# A nanobody against a Parabacteroides glycine zipper protein

The starting design is a nanobody that sets all three CDR loops against a glycine zipper family protein from Parabacteroides. Every structure and binding outcome here is computed, and none comes from an experiment.

Target sequence: MKKSYYLLTSLLITAILFSCQSIFDQESKVSNNPQDYIGQLHNEGMDYILNEIIKLPKTKSGTKFFDIQYIKKTTISFMKKKELLNKQITKSAYNDTFPDSLNFSDVPISNLQKDYLIRLIDILTVPKEADIKTVTNNIIELENEILQNNNLGENECFPILCGCSVARYSAIYWNENLEKWRVNILGINKSQQKTITTKSGDPEEGFWDGVWDIAKEDAIGAALGALGGAGIGGIGAGPGAIGGGCIASGTEAAHKIF

Starting nanobody: QVQLQESGGGLVQAGGSLRLSCAASGRTRIVRVMGWFRQAPGKEREFVATIKLRDGSTYYTDSVKGRFTISRDNAKNTVYLQMNSLKPDDTAVYYCAANLYSGGVYNSENLYFYWGQGTQVTVSS

A model of the two together, with the target as the first chain:
Amino acid sequence: MKKSYYLLTSLLITAILFSCQSIFDQESKVSNNPQDYIGQLHNEGMDYILNEIIKLPKTKSGTKFFDIQYIKKTTISFMKKKELLNKQITKSAYNDTFPDSLNFSDVPISNLQKDYLIRLIDILTVPKEADIKTVTNNIIELENEILQNNNLGENECFPILCGCSVARYSAIYWNENLEKWRVNILGINKSQQKTITTKSGDPEEGFWDGVWDIAKEDAIGAALGALGGAGIGGIGAGPGAIGGGCIASGTEAAHKIF
Amino acid sequence: QVQLQESGGGLVQAGGSLRLSCAASGRTRIVRVMGWFRQAPGKEREFVATIKLRDGSTYYTDSVKGRFTISRDNAKNTVYLQMNSLKPDDTAVYYCAANLYSGGVYNSENLYFYWGQGTQVTVSS
């Protein structure tokens, strides 16, 4: 029946047009987020942490071993190198302020801030094999909504805008670099790399699920870090966001690899 | 979103036991930590116990250590609170809560994004 071929060819043409539109409809939105630099520094922090992991001695099995305390220590080292820590704070305020503000034990997060973070997490959850550009454009739309919300003061916006910035940059970073981390930590070659990538050992976590899960942790870590860092005696909202994001990122990436 | 449903509350004599359940439904894949809070009449809601869903790590408030055990069944998206050696001071509405972030300290209710309706536990003397 010619009508059956028409329906099949129509579905095929529709699928091709959607695919082409996705490829050629790649107009990236420009972020108006004043905290966009936080995401850039997050990705610089991830590269710094990887370079330090590469220097670690191999275990007997040929892997490199590290824990969350190593990620925290290396994150602090990065922040010192970037002059993100106040000299007066580092002189007088010991580990209680910095490590605790990055542990997020009591942050003053509002319900409106939680609602925006839930919407950010939803953006990162829906697409399985989504185009990263589509996800980042949707986050930019959320950023614009946050910036236009007259019920949010500048200080109230800052943590959620940091979360949005880190989400965008983290997703790109981990899409491009998760395999590089796996290879350097597990001590495997190119042919073993392909095998391990396709056989993660966790059937609930595909490659894209891994990327999105890290980006979600990073986004919330950055937002909570900004809130913790802004407190009395804290390291500042900006440094808190960077530290919280980097620690969350390194920790979740290690989980995906080991 | 995520919905949390508590069950297993009731009346029990001092020294007795109860097991609370919290079933999560909806977008449960985003949930990283589940926990229990309780609110006694006229008091603020307080942390009881929490469990990290990925590795099973647990944390307890001091007054319940050794008496309460939190556990998980990830296949059922359910968390349990086994409460033994119950005291009249344990009388409260018990709330299940869910957190979307796996790092940090789990004892602040501000970190929890989703809440159940609560279940009453009453311990008679």

Numbering is sequential along each chain, not by an antibody scheme. In CDR1, R27, R29 and R32 form salt bridges with acidic target residues, while R54 in CDR2 pairs with target E252. CDR3 rests Y101 and F113 on largely hydrophobic surfaces and hydrogen-bonds to target V107, K114 and E217.

## CDR3 and the CDR2 contact

The first candidate, S108P, replaces a CDR3 serine that grazes target S105 and D106. The modelled interaction gets weaker. Proline packs against S105, but binder R29 loses its salt bridges to target D209 and D213, perhaps because a stiffer loop shifts the pose.

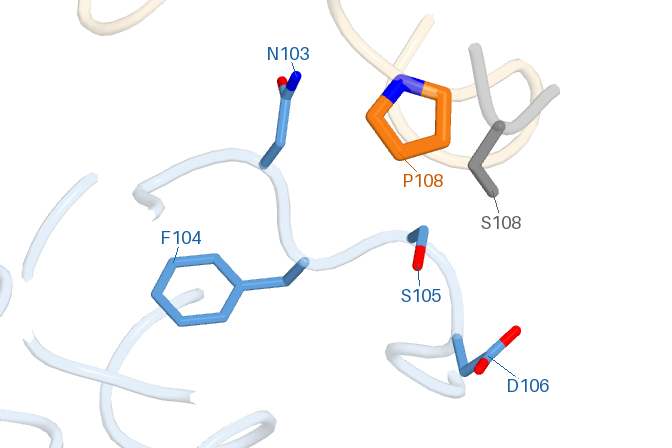
S108P beside target S105 and D106, with the old side chain gray, the new one orange and target residues blue. These views use one predicted model apiece and draw its polar contacts as dashes; the description keeps to bonds found in a majority of the models.

Y101N changes a tyrosine lying against target F104, I220, G221, L224 and A248. This candidate is a poorer predicted binder. Asparagine hydrogen-bonds to target E217 but keeps only the I220 packing, suggesting that polar bonds cannot make up for the ring's hydrophobic coverage.

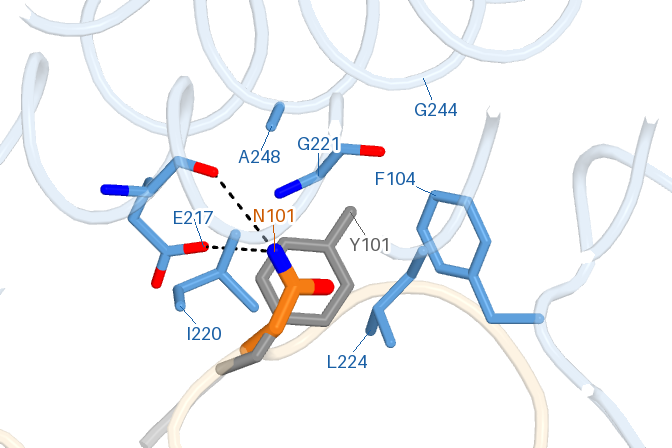
Y101N with target F104, E217, I220 and L224.

In R54N+L100F+S102N+Y112A, the original arginine engages target E252 and H255, the leucine skims I118, E217 and I220, the serine bonds to E217, and the tyrosine's backbone bonds to K114. The modelled interaction gets far weaker. No reliable pose emerges; lost polar contacts may contribute, but no single change can be blamed.

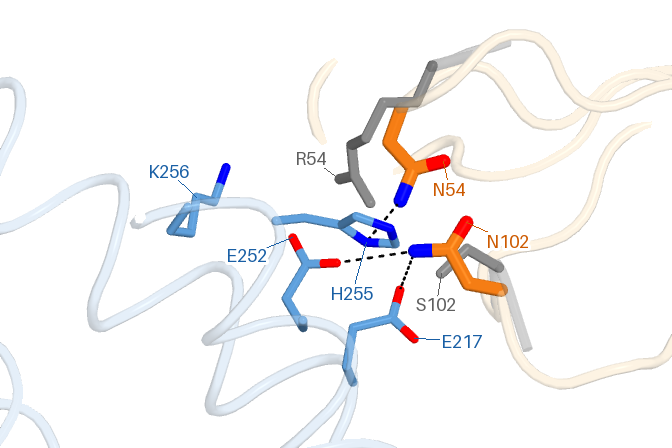
R54N and S102N with target E217, E252 and H255.

Y112K alone changes the residue whose backbone bonds to target K114. The result is a far poorer predicted binder, with no dependable placement. Repulsion between the new lysine and K114 is one possible cause.

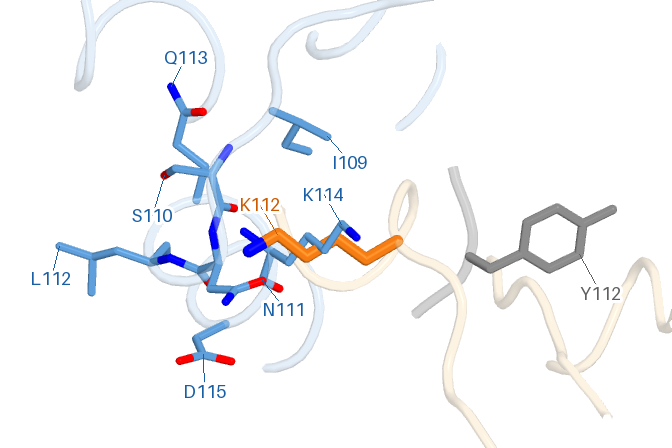
Y112K overlaid on the earlier design's pose, near target K114 and D115.

G103F puts a ring where CDR3 has a glycine with no stable target contact. The modelled interaction gets stronger, and this candidate becomes the current lead. Phenylalanine settles against target F104, I220, G221 and A248, the patch that binder Y101 also uses. Burying more nonpolar surface probably outweighs the accompanying loss of binder R29's salt bridges.

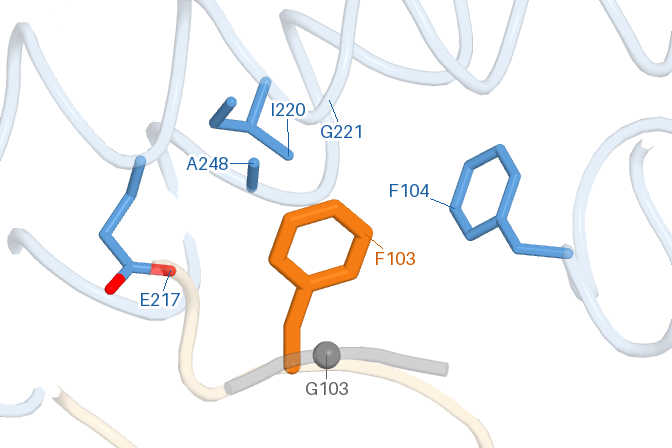
G103F with target F104, I220, G221 and A248.

R54K alters the CDR2 arginine that pairs with target E252 and both bonds to and packs against H255. Predicted binding is about the same, so arginine stays. Lysine gives up those contacts but meets target W208, while binder F103 reaches target L224, gains that may offset the loss.

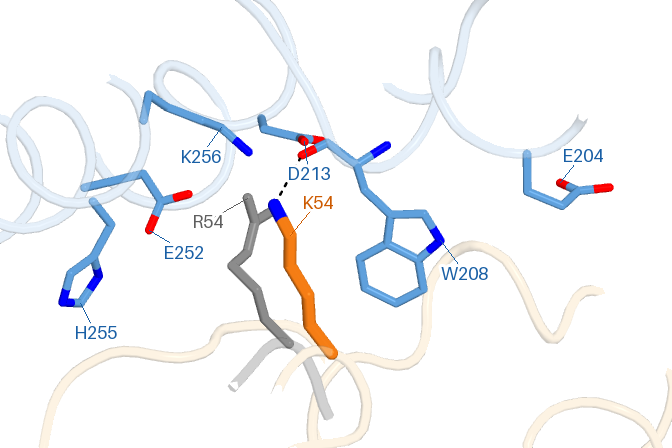
R54K with target W208, E252 and H255.

## CDR1 and the later stretch of CDR3

R27L+L111V+F113Y+Y114M replaces an arginine paired with target D122, a leucine against F104 and V107, a phenylalanine against K114, L117 and I118, and a tyrosine against I118. This is a far poorer predicted binder than the current lead. Its pose is uncertain, so the changes cannot be weighed separately, though removing a salt bridge while disturbing packing is plausibly costly.

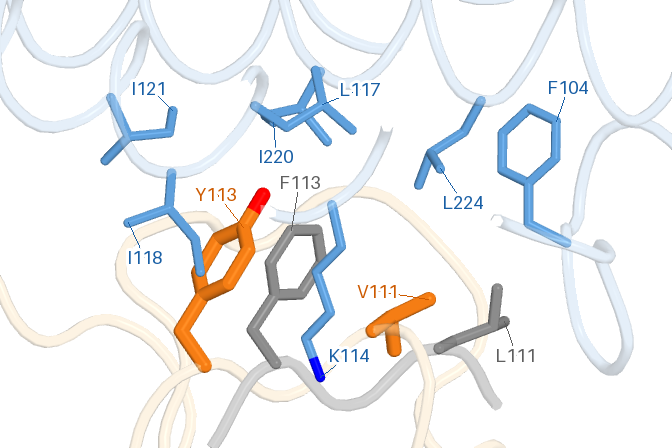
F113Y and L111V with target F104, K114, L117 and I118.

N107D adds a negative charge at a CDR3 position that only brushes target S105. The modelled interaction is essentially unchanged, and the change is dropped. Aspartate finds no lasting partner, which probably explains the indifference.

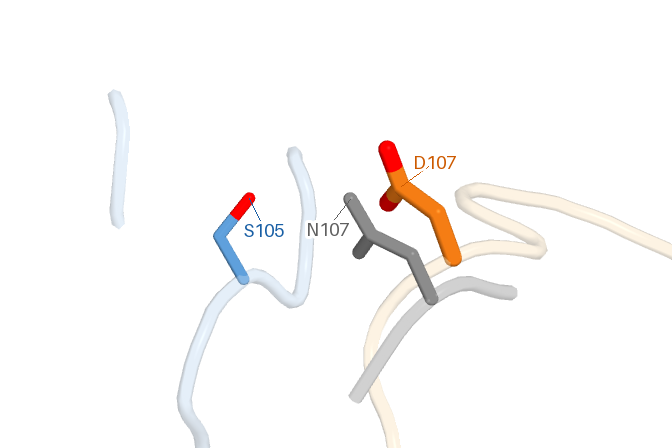
N107D beside target S105.

R27Y exchanges the CDR1 arginine paired with target D122 for an aromatic residue. The modelled interaction gets weaker. Tyrosine merely grazes target T125, and a new hydrogen bond from binder S108 to target D106 apparently fails to repay the lost salt bridge.

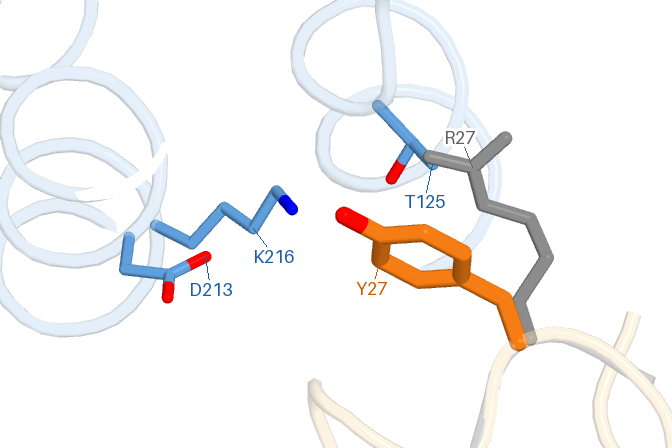
R27Y near target T125, with the earlier binder overlaid on the new pose.

I30S shrinks a CDR1 side chain that rests on target I121 and T125. The candidate is a better predicted binder and becomes the current lead. Serine only skims target I121, T125 and K216, but binder R27 gains a hydrogen bond to the backbone of target D122. A smaller, more polar residue may let the loop sit more comfortably.

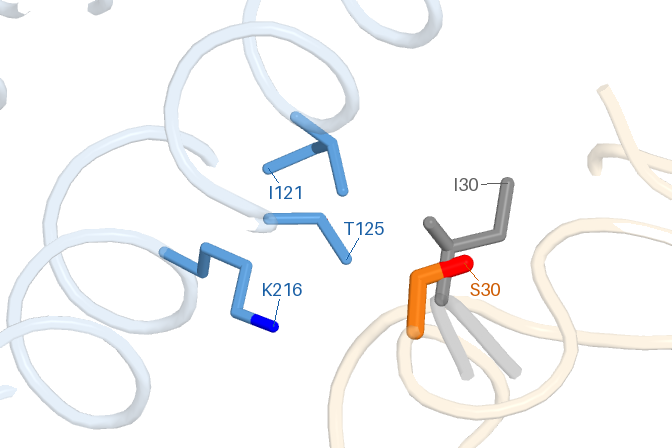
I30S with target I121, T125 and K216.

R32K changes the CDR1 arginine that bridges target D213 and E217, close to the like charge of K216. Predicted binding holds level, and the current lead stands. Lysine keeps the D213 bridge, suggesting that the one to E217 is dispensable.

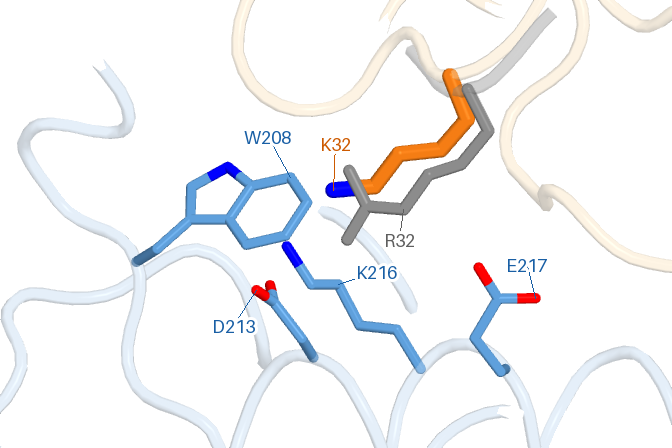
R32K with target D213, K216 and E217.

R32K+N107F+L111M+Y112A combines that change with others in CDR3, where N107 has no steady partner, L111 lies against target S105 and V107, and Y112 bonds through its backbone to target K114. The modelled interaction gets stronger, and all four changes enter the current lead.

Methionine reaches target D106, V107, I109 and L224, lysine holds D213, and phenylalanine makes no lasting contact. Alanine preserves the backbone bond to K114, so the earlier Y112K result probably reflects the added lysine more than the missing ring. Methionine's flexible reach is a plausible source of the gain, but no candidate isolates it.

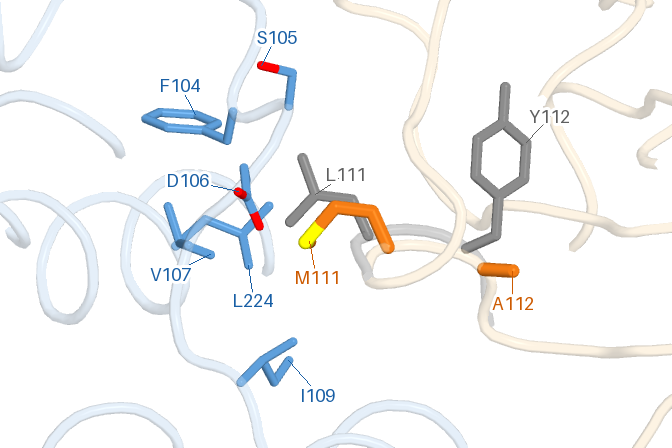
L111M and Y112A with target D106, V107, I109 and L224.

## Contacts across the three loops

R54K returns on this new background, where the arginine still engages target E252 and H255. The candidate is neither a better nor a poorer predicted binder, so arginine remains. Lysine keeps the E252 bridge this time but again loses H255, implying that the histidine contact adds little.

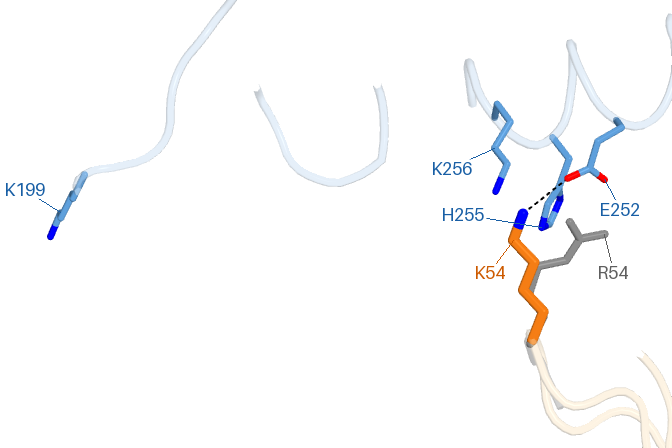
R54K with target E252, H255 and K256.

S30T adds a methyl group to the serine that lightly touches target I121, D122 and T125. The modelled interaction stays much the same, and serine is kept. Threonine restores packing against I121 and T125 while binder Q1 loses its backbone bond to D122, possibly an even trade.

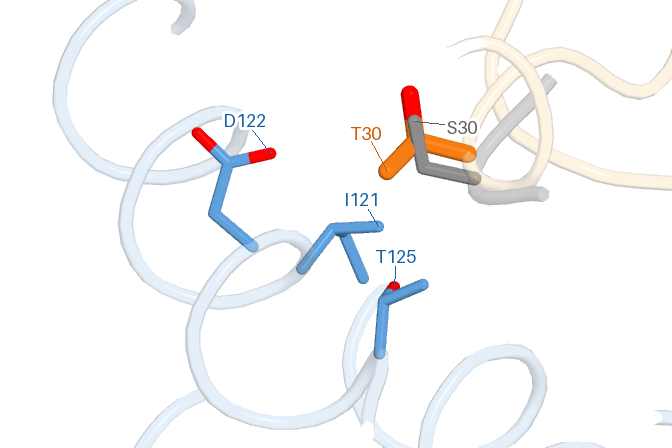
S30T with target I121, D122 and T125.

S102T alters the CDR3 serine that bonds to target E217 through both backbone and side chain. Predicted binding hardly moves, leaving the current lead in place. Threonine retains both bonds and adds packing against E217, so its methyl seems tolerated without being useful.

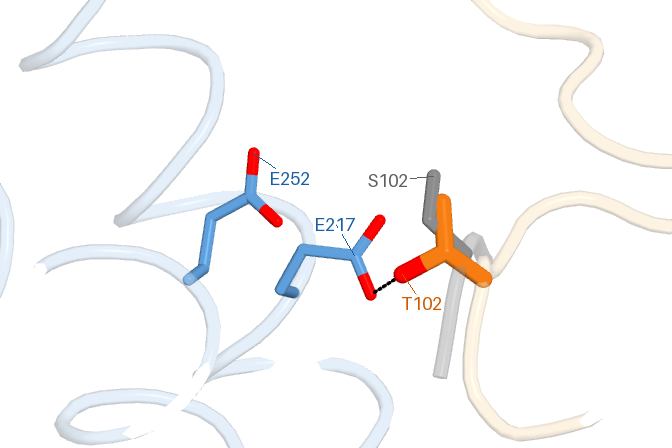
S102T with target E217 and E252.

Y106F removes the hydroxyl from a CDR3 tyrosine resting on target S105. The result is a comparable predicted binder, and the change is not adopted. Phenylalanine makes the same contact, suggesting that the hydroxyl contributes little.

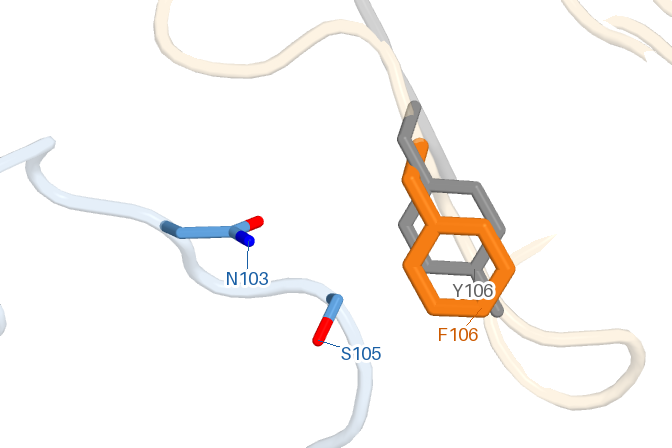
Y106F with target N103 and S105.

## The whole interface

The best design carries I30S+R32K+G103F+N107F+L111M+Y112A. It is a far better predicted binder than the starting nanobody, and its interface is modelled with confidence.

Final sequence: QVQLQESGGGLVQAGGSLRLSCAASGRTRSVKVMGWFRQAPGKEREFVATIKLRDGSTYYTDSVKGRFTISRDNAKNTVYLQMNSLKPDDTAVYYCAANLYSFGVYFSENMAFYWGQGTQVTVSS

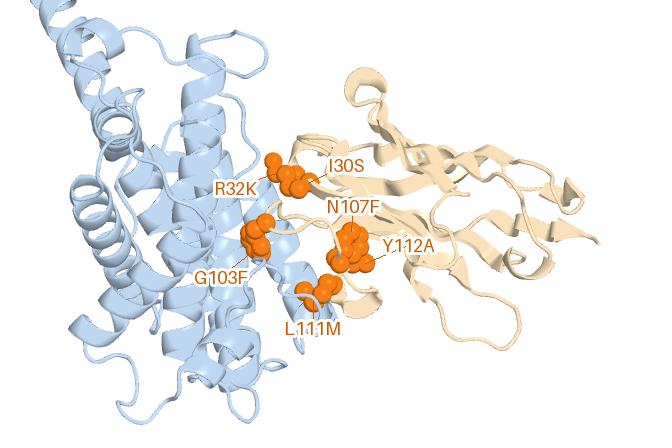
The final complex, with the target pale blue, the binder pale orange and side chains that differ from the start as orange spheres.

The predictions favor a binder that covers the target's hydrophobic patch around F104, I220, G221, L224 and A248, with aromatic rings at binder positions 101 and 103. In the best design, binder M111 extends this packing and F113 covers target L117 and I118, though neither position is tested alone.

Around that core, they favor arginine at binder position 27, facing target D122. Arginine or lysine serves at binder positions 32 and 54, serine or threonine at 102 bonds to target E217, and a small polar residue suits position 30. Binder position 112 makes its contact through the backbone and can be alanine.

The changes to avoid, by these predictions, are asparagine in place of the ring at 101, proline at 108, lysine at 112 and loss of the positive charge at 27.